The starting design is a 92-residue minibinder of four helices, set against the hydrogenase expression/formation protein HoxL from Cupriavidus necator.

Target sequence: MCIGIPMQVMAIEPGYAVCAGRGERRRVSSALVGDCQQGDWLLVFLDSARERIDALRAHEIDATLDMLQAALLGLDASEAQPRFELPSAMAREDLAVLSNSRDSSSY

Starting design: SPKEHVLESLKEAVKMLMLPEDQEEAIQMIEEILEMIEREVEALGLSEEEAEEAFQAAFIFAYLVMQRRSPEETRRAVRRFLRRLRRRKAHQ

Predicted starting complex, target first:
């Protein structure tokens, strides 16, 4: 099992869509969603689009992923000093996995 | 309760992010993770604030579950977290 990443179609190729989302680009199979157009939102599992979604649902999914990643990274900067810190070594290993799926700025 | 709040949030995330055929297995693993944390929270006598922070770690482990990390790898990560939690409490 894996999670869906919302990505927007930038360009169309036979059987594939070049998509962008969450700071990355992917060439994904469009076989399961059929014809798509530039600007369409797709829910992408690994390198395959499984569902066409509208922009509202894409935003909701992005917000959920942001919540999960914020918890992983401990990015609640509004709190003073937390009295109990999450273990950074475990989080570092998990961050590497999550950063690869999210951070396109690491080109 | 902090456990129940986190569980509710994670069930919503599973419903939003995962295909229907994968959801039950993910929820079962998430529930196991929360039970592991709860047992340690009780064993260490953590304050309400400390317990809340400990249960927040479940978001990290749930993300691993949803990304198809092996159950064994996920349990190992949870055990590492709980060991550090235990050591930190011992130094207070």
């Amino acid at each position: 099992m894996c999670i869906g990443i919302p990505m927007q179609v930038m360009a169309i190729e036979p059987g594939y869509a070049v998509c962008a989302g969450r700071g990355e680009r992917r060439r994904v199979s469009s076989a399961l969603v059929g014809d798509c157009q530039q600007g369409d939102w797709l829910l992408v599992f690994l390198d395959s689009a499984r569902e066409r979604i509208d922009a509202l649902r894409a935003h909701e999914i992005d917000a959920t992923l942001d919540m999960l990643q914020a918890a992983l990274l401990g990015l609640d900067a509004s709190e003073a000093q937390p009295r109990f810190e999450l273990p950074s070594a475990m989080a570092r290993e998990d961050l590497a996995v999550l950063s690869n799926s999210r951070d396109s700025s690491s080109y | 309760s902090p456990k129940e709040h986190v569980l509710e949030s994670l069930k919503e995330a599973v419903k939003m992010l995962m295909l229907p055929e994968d959801q039950e297995e993910a929820i079962q693993m998430i529930e196991e993770i929360l039970e592991m944390i709860e047992r340690e929270v009780e064993a260490l006598g953590l304050s309400e604030e400390e317990a809340e922070e400990a249960f927040q770690a479940a978001f990290i482990f749930a993300y691993l579950v949803m990304q198809r990390r092996s159950p064994e790898e996920t349990r190992r990560a949870v055990r590492r977290f709980l060991r550090r939690l235990r050591r930190r409490k011992a130094h207070q």

On the binder's first helix, Met16 and Leu17 rest against a target helix around Thr64, and Leu17 forms a backbone hydrogen bond with target Gly4. Binder Leu19 lies on target Phe45 and Arg50, and binder Glu21 forms a salt bridge with that arginine. From the third helix, Phe59, Ile60 and Tyr63 cover the target's helical stretch from Met67 to Leu72, while binder Met66 meets target Ile3. All structures and binding changes here are computational predictions, not laboratory measurements.

## Trial 1: positions 59, 67 and 68

Changing phenylalanine 59 to leucine, glutamine 67 to serine and arginine 68 to glycine gives a better predicted binder. Leu59 keeps target Ala71 but loses Met67, and Ser67, like the glutamine, only grazes the target's N-terminus. Gly68 gives up the arginine's packing on target Met1 and Cys2 but hydrogen bonds to Met1, backbone to backbone. Glycine may let this loop settle more easily, although the three effects cannot be separated. All three substitutions are carried forward.

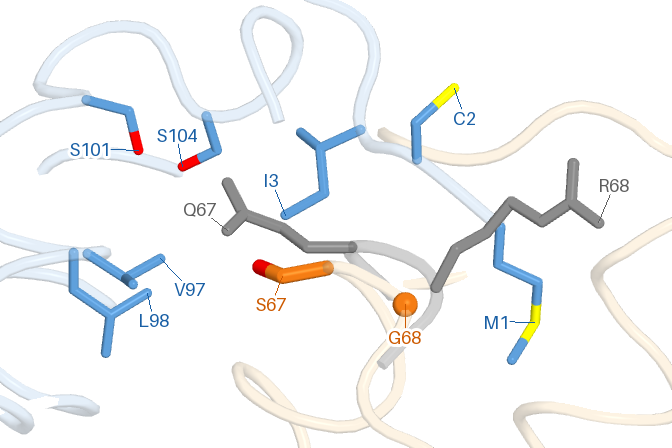
Glutamine 67 to serine and arginine 68 to glycine near target Met1, Cys2 and Ile3, with old side chains gray, new ones orange and target residues blue. Each close-up shows one of several predicted models, with close polar atoms joined by dashes; some don't hold up in repeat predictions, and the text doesn't count them.

## Trial 2: position 22

Aspartate 22 to methionine has a large negative predicted effect and is dropped. Asp22, on the second helix, lies against target Met1, and with methionine the model cannot place the binder reliably. A short, charged side chain may suit this spot better than a long, nonpolar one.

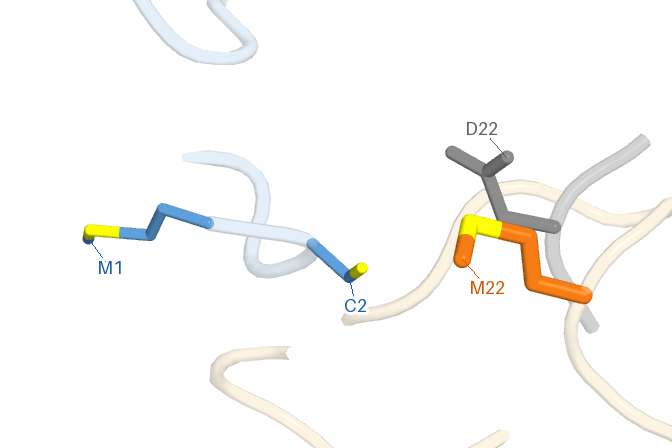
Aspartate 22 to methionine beside target Met1 and Cys2.

## Trial 3: position 19

With leucine 19 to tryptophan, the design is far less likely to bind, by the model. Leu19 reaches from a loop onto the target's strand residues Phe45 and Arg50, whereas the variant has no dependable binding position. The indole ring is probably too bulky here, and leucine stays.

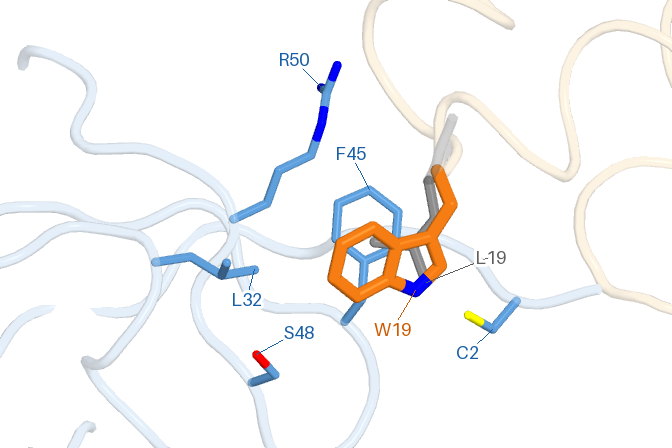
Leucine 19 to tryptophan near target Phe45 and Arg50, with the old binder overlaid on the new pose.

## Trial 4: positions 59 and 88

Leucine 59 to tyrosine with arginine 88 to asparagine leaves predicted binding about the same. The binder shifts, and Tyr59 trades target Ala71 for Met67 and Phe84. Asn88 loses the arginine's salt bridge to target Glu85. Gains and losses may cancel, and neither substitution is kept.

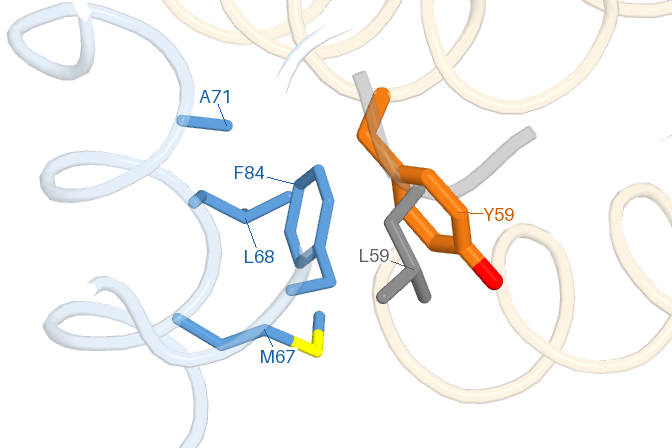
Leucine 59 to tyrosine among target Met67, Leu68, Ala71 and Phe84.

## Trial 5: positions 64, 67 and 69

Together, leucine 64 to lysine, serine 67 to tryptophan and arginine 69 to lysine make a poorer predicted binder. The old residues hardly touch the target. Now Lys64 pairs with target Asp76 and Trp67 presses on target Ile3 and Leu65, while Lys69 has no stable partner. The binder moves, however, losing contacts with target Thr64, Glu85 and Leu98, which may outweigh the gains. The set is discarded.

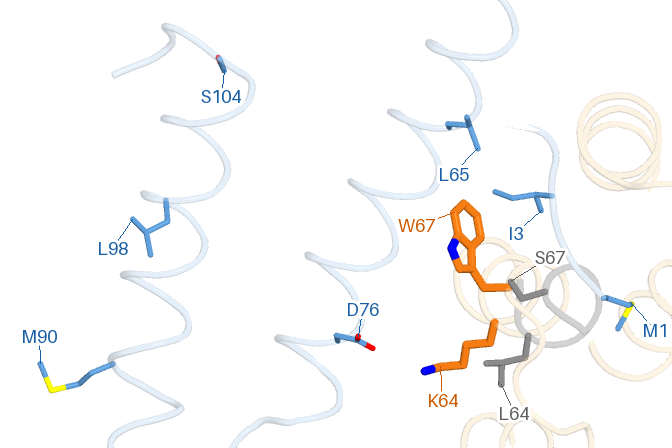
Serine 67 to tryptophan and leucine 64 to lysine, with target Ile3, Leu65 and Asp76.

## Trial 6: positions 3, 59 and 89

The predicted effect of lysine 3 to arginine, leucine 59 to phenylalanine and lysine 89 to arginine is roughly neutral. Binder positions 3 and 89 make no lasting contact before or after. Phe59 exchanges target Ala71 for Met67, Leu68 and Phe84, but elsewhere the salt bridge to target Glu85 disappears. The best design so far stands.

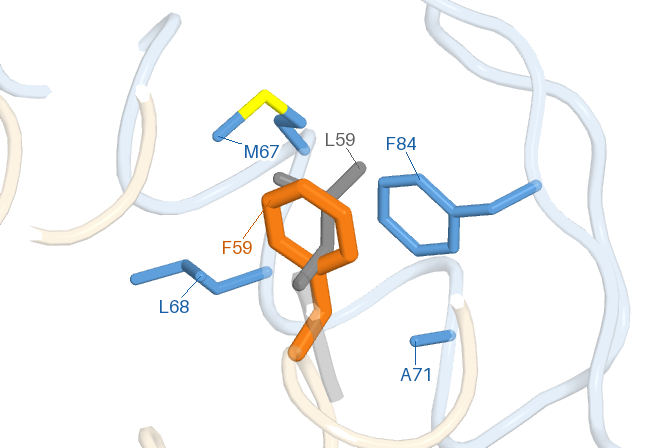
Leucine 59 to phenylalanine among target Met67, Leu68, Ala71 and Phe84.

## Trial 7: position 66

Methionine 66 to leucine yields a far poorer predicted binder. Met66 rests on target Ile3, and with leucine no convincing complex emerges. Both are hydrophobic, so shape is the likely issue: branched leucine may not fit where flexible methionine does. Methionine is retained.

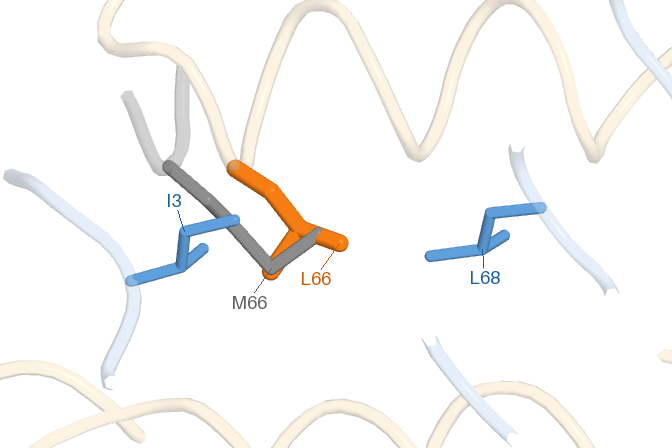
Methionine 66 to leucine beside target Ile3 and Leu68.

## Trial 8: positions 65 and 66

Valine 65 to leucine plus methionine 66 to tryptophan has a strongly negative predicted effect. Val65 only brushes target Met1 and Met66 sits on target Ile3, but the variant's placement is too uncertain to assign contacts. Given the previous trial, losing Met66 is a plausible cause, though Leu65 may contribute. Neither is kept.

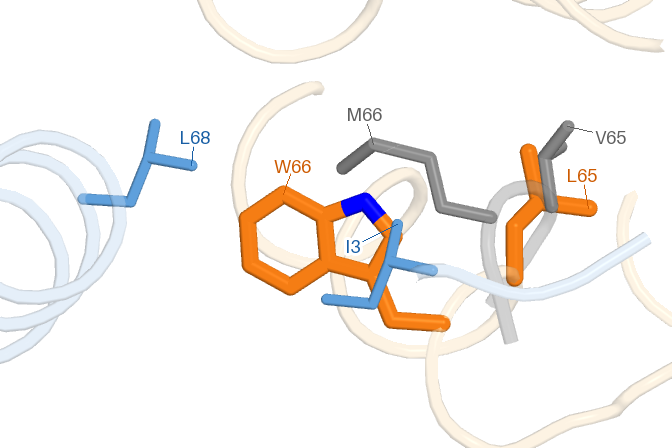
Methionine 66 to tryptophan and valine 65 to leucine near target Ile3 and Leu68, with the old binder overlaid on the new pose.

## Trial 9: position 16

By the model, methionine 16 to tyrosine makes binding less likely. Met16 lies on target Ile61 and Thr64, while Tyr16 instead contacts and hydrogen bonds to target Arg57 as the binder shifts. The polar bond appears not to repay the lost hydrophobic packing, so methionine stays.

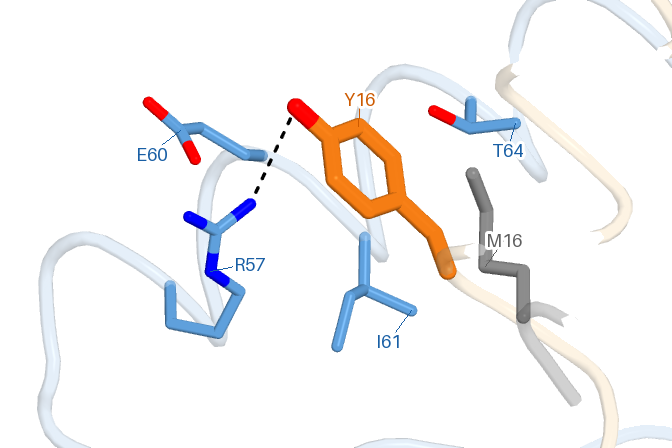
Methionine 16 to tyrosine with target Arg57, Glu60, Ile61 and Thr64.

## Trial 10: positions 13 and 59

Alanine 13 to isoleucine with leucine 59 to phenylalanine produces a far better predicted binder. Ala13 scarcely reaches target Thr64, whereas Ile13 packs against both Thr64 and Leu68. Phe59 moves from target Ala71 onto that same Leu68. Since Phe59 brings no clear gain in trial 6, isoleucine filling spare room is the likelier cause, though it is not tested alone. Both are carried forward.

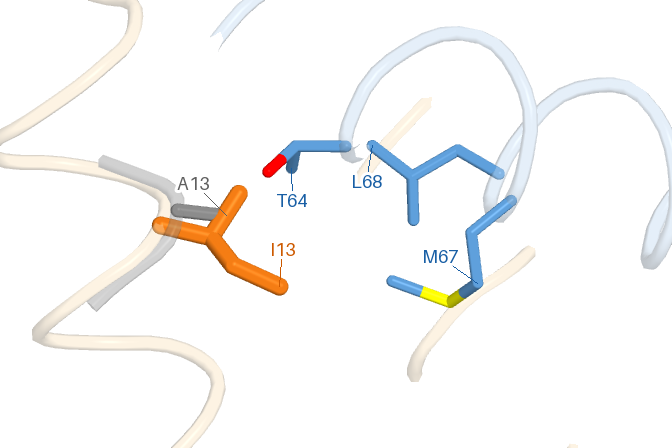
Alanine 13 to isoleucine with target Thr64, Met67 and Leu68.

## Trial 11: positions 61 and 88

For phenylalanine 61 to methionine with arginine 88 to histidine, the predicted effect is negative. Met61 retains little of the ring's contact with target Met90. In a shifted pose, His88 replaces the salt bridge to target Glu85 with packing on Ser88 and Ala89 and a hydrogen bond to the serine. Either loss could be responsible, and both substitutions are dropped.

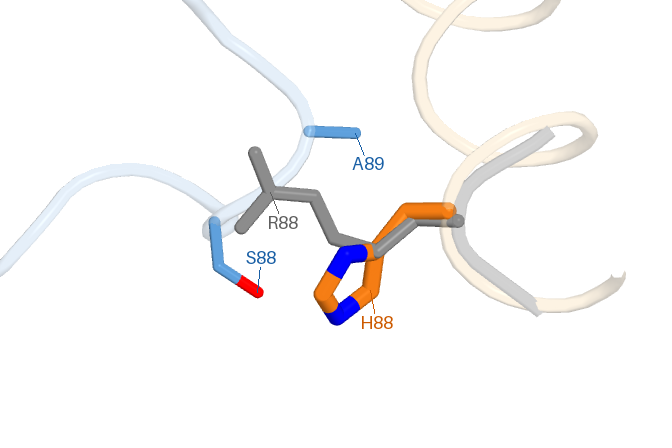
Arginine 88 to histidine near target Ser88 and Ala89, with the old binder overlaid on the new pose.

## Trial 12: position 81

Phenylalanine 81 to tyrosine makes the design slightly more likely to bind, by the model. Phe81 skims target Glu85, while Tyr81 settles on target Ala89 and Met90. The binder shifts, bringing its Phe59 onto target Phe84 and its Tyr63 onto target Leu72. This added packing may explain the small gain, and tyrosine is kept.

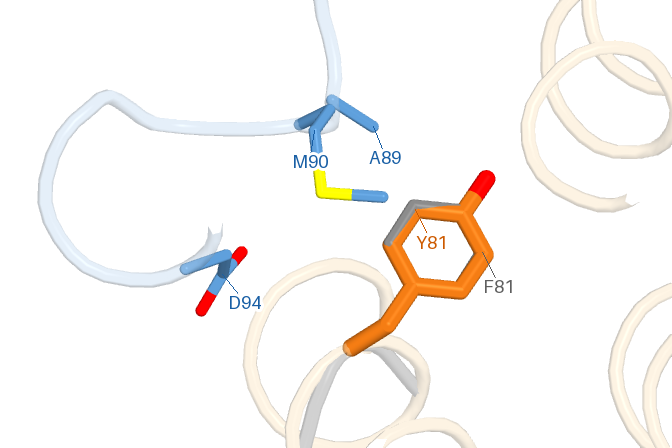
Phenylalanine 81 to tyrosine near target Ala89, Met90 and Asp94, with the old binder overlaid on the new pose.

## Trial 13: positions 63, 68 and 81

Combining tyrosine 63 to isoleucine, glycine 68 to valine and tyrosine 81 to arginine gives a much poorer predicted binder, with no trustworthy pose. It removes one ring from target Leu68 and Leu72 and another from target Ala89 and Met90, and may stiffen the loop near target Met1. Any of these could matter, and none is adopted.

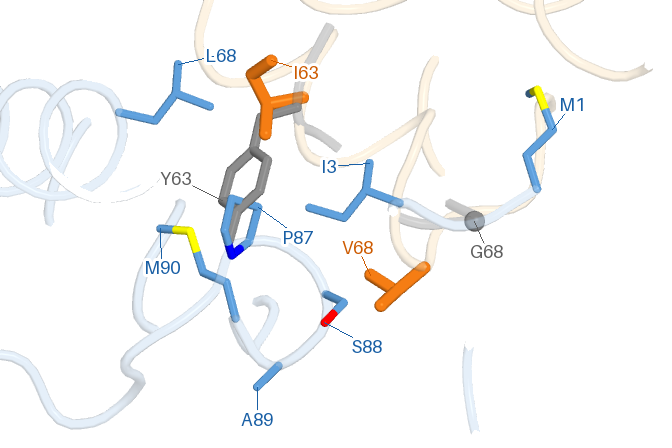
Tyrosine 63 to isoleucine and glycine 68 to valine, with target Met1, Ile3 and Leu68.

## Trial 14: positions 28 and 57

Glutamine 28 to glutamate and alanine 57 to serine make little predicted difference. Binder position 28 has no steady partner in either form. Ser57 firms up the alanine's faint contact with target Met90, apparently to little benefit, so the pair is left out.

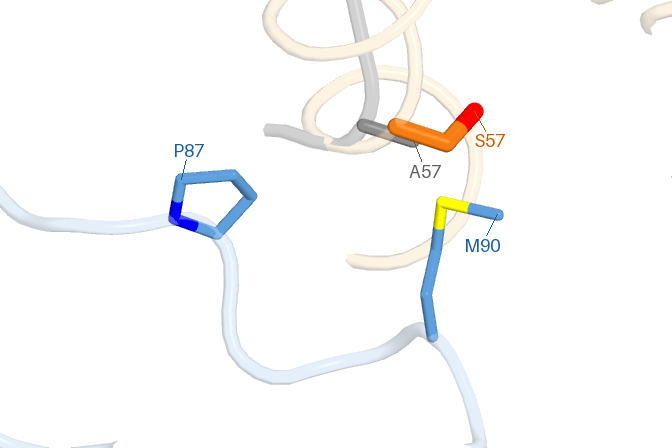
Alanine 57 to serine beside target Pro87 and Met90.

## Trial 15: position 60

Isoleucine 60 to glycine has a slightly positive predicted effect. Ile60 packs against target Ala71 and Met90, whereas Gly60 only lightly touches target Leu68, Ala71, Leu72 and Leu75. The binder repositions, with its Ile13 gaining target Leu68, its Phe59 target Met67 and its Phe61 target Leu75. Removing the side chain may let the helices sit closer, despite glycine's usual cost to helix stability. It joins the best design so far.

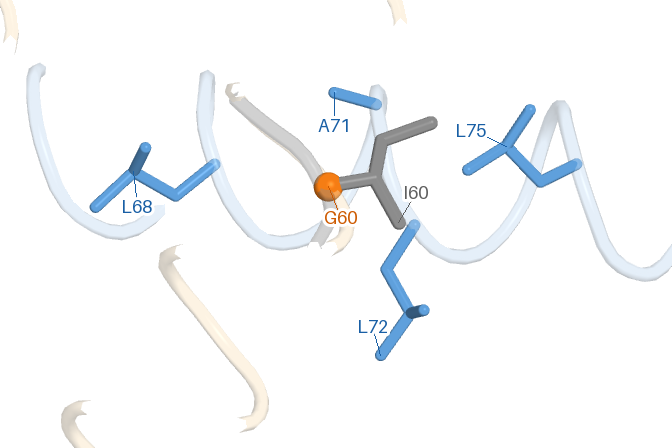
Isoleucine 60 to glycine near target Leu68, Ala71, Leu72 and Leu75, with the old binder overlaid on the new pose.

## Trial 16: position 69

After arginine 69 to valine, the design is about as likely to bind, by the model. Arg69 has no settled contact, while Val69 reaches target Pro87 and Met90. The extra packing brings no evident advantage, and valine is not kept.

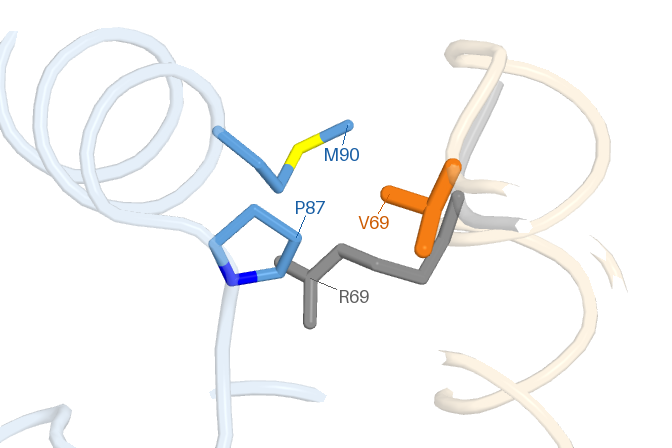
Arginine 69 to valine beside target Pro87 and Met90.

## Trial 17: position 74

Threonine 74 to isoleucine is predicted to be neutral. Neither side chain engages the target from this spot on the fourth helix, which probably explains the result. Threonine stays.

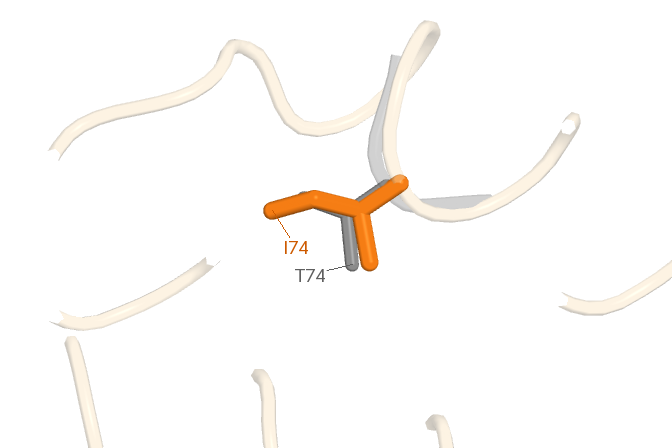
Threonine 74 to isoleucine, with no target residue near enough to draw.

## Trial 18: position 69

Arginine 69 to tryptophan leaves predicted binding essentially unchanged. Unlike the arginine, Trp69 lies against target Ala89 and Arg92, but binder Met66 loses target Ile3. The changes may offset each other, and the substitution is set aside.

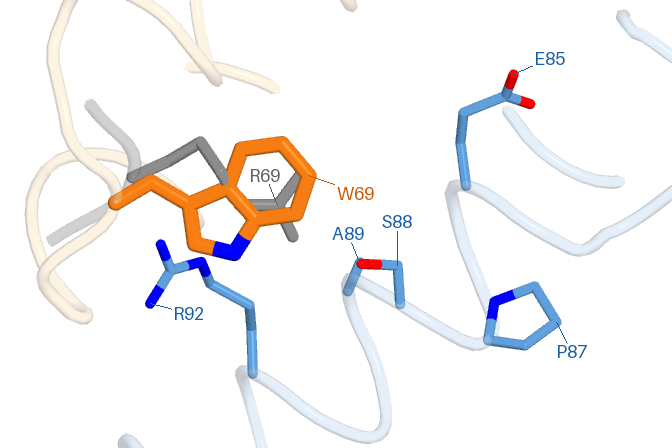
Arginine 69 to tryptophan near target Pro87, Ala89 and Arg92.

## The resulting design

The overall best is the design from trial 15, a far better predicted binder than the start, with a confidently modelled interface. It carries Ile13, Gly60, Ser67, Gly68 and Tyr81, with position 59 back at phenylalanine.

Final design: SPKEHVLESLKEIVKMLMLPEDQEEAIQMIEEILEMIEREVEALGLSEEEAEEAFQAAFGFAYLVMSGRSPEETRRAVRRYLRRLRRRKAHQ

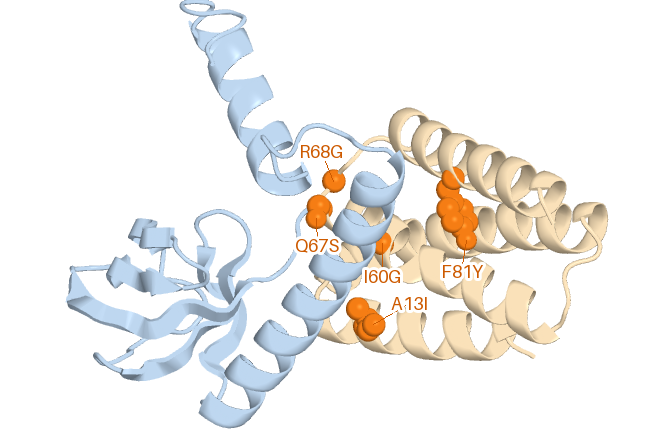
The final complex, with the target pale blue, the binder pale orange and side chains that differ from the start as orange spheres.

The predictions favor hydrophobic coverage of the target's helical surface from Ile61 to Leu75. On the binder, that means a branched aliphatic residue at 13, methionine rather than tyrosine at 16, and leucine at 17, backed by rings at 59, 61, 63 and 81. Position 59 tolerates some variety, and glycine at 60 and tyrosine at 81 each add a little. At the edges, binder Glu21 and Arg84 form salt bridges with target Arg50 and Glu79.

Near the target's N-terminus and strands, the predictions favor keeping the binder's medium-sized Leu19, short acidic Asp22 and flexible Met66. Substitutions at binder positions 69 and 74 offer little. The changes to avoid are a bulky ring at 19, a long nonpolar chain at 22 and even a conservative swap to leucine at 66.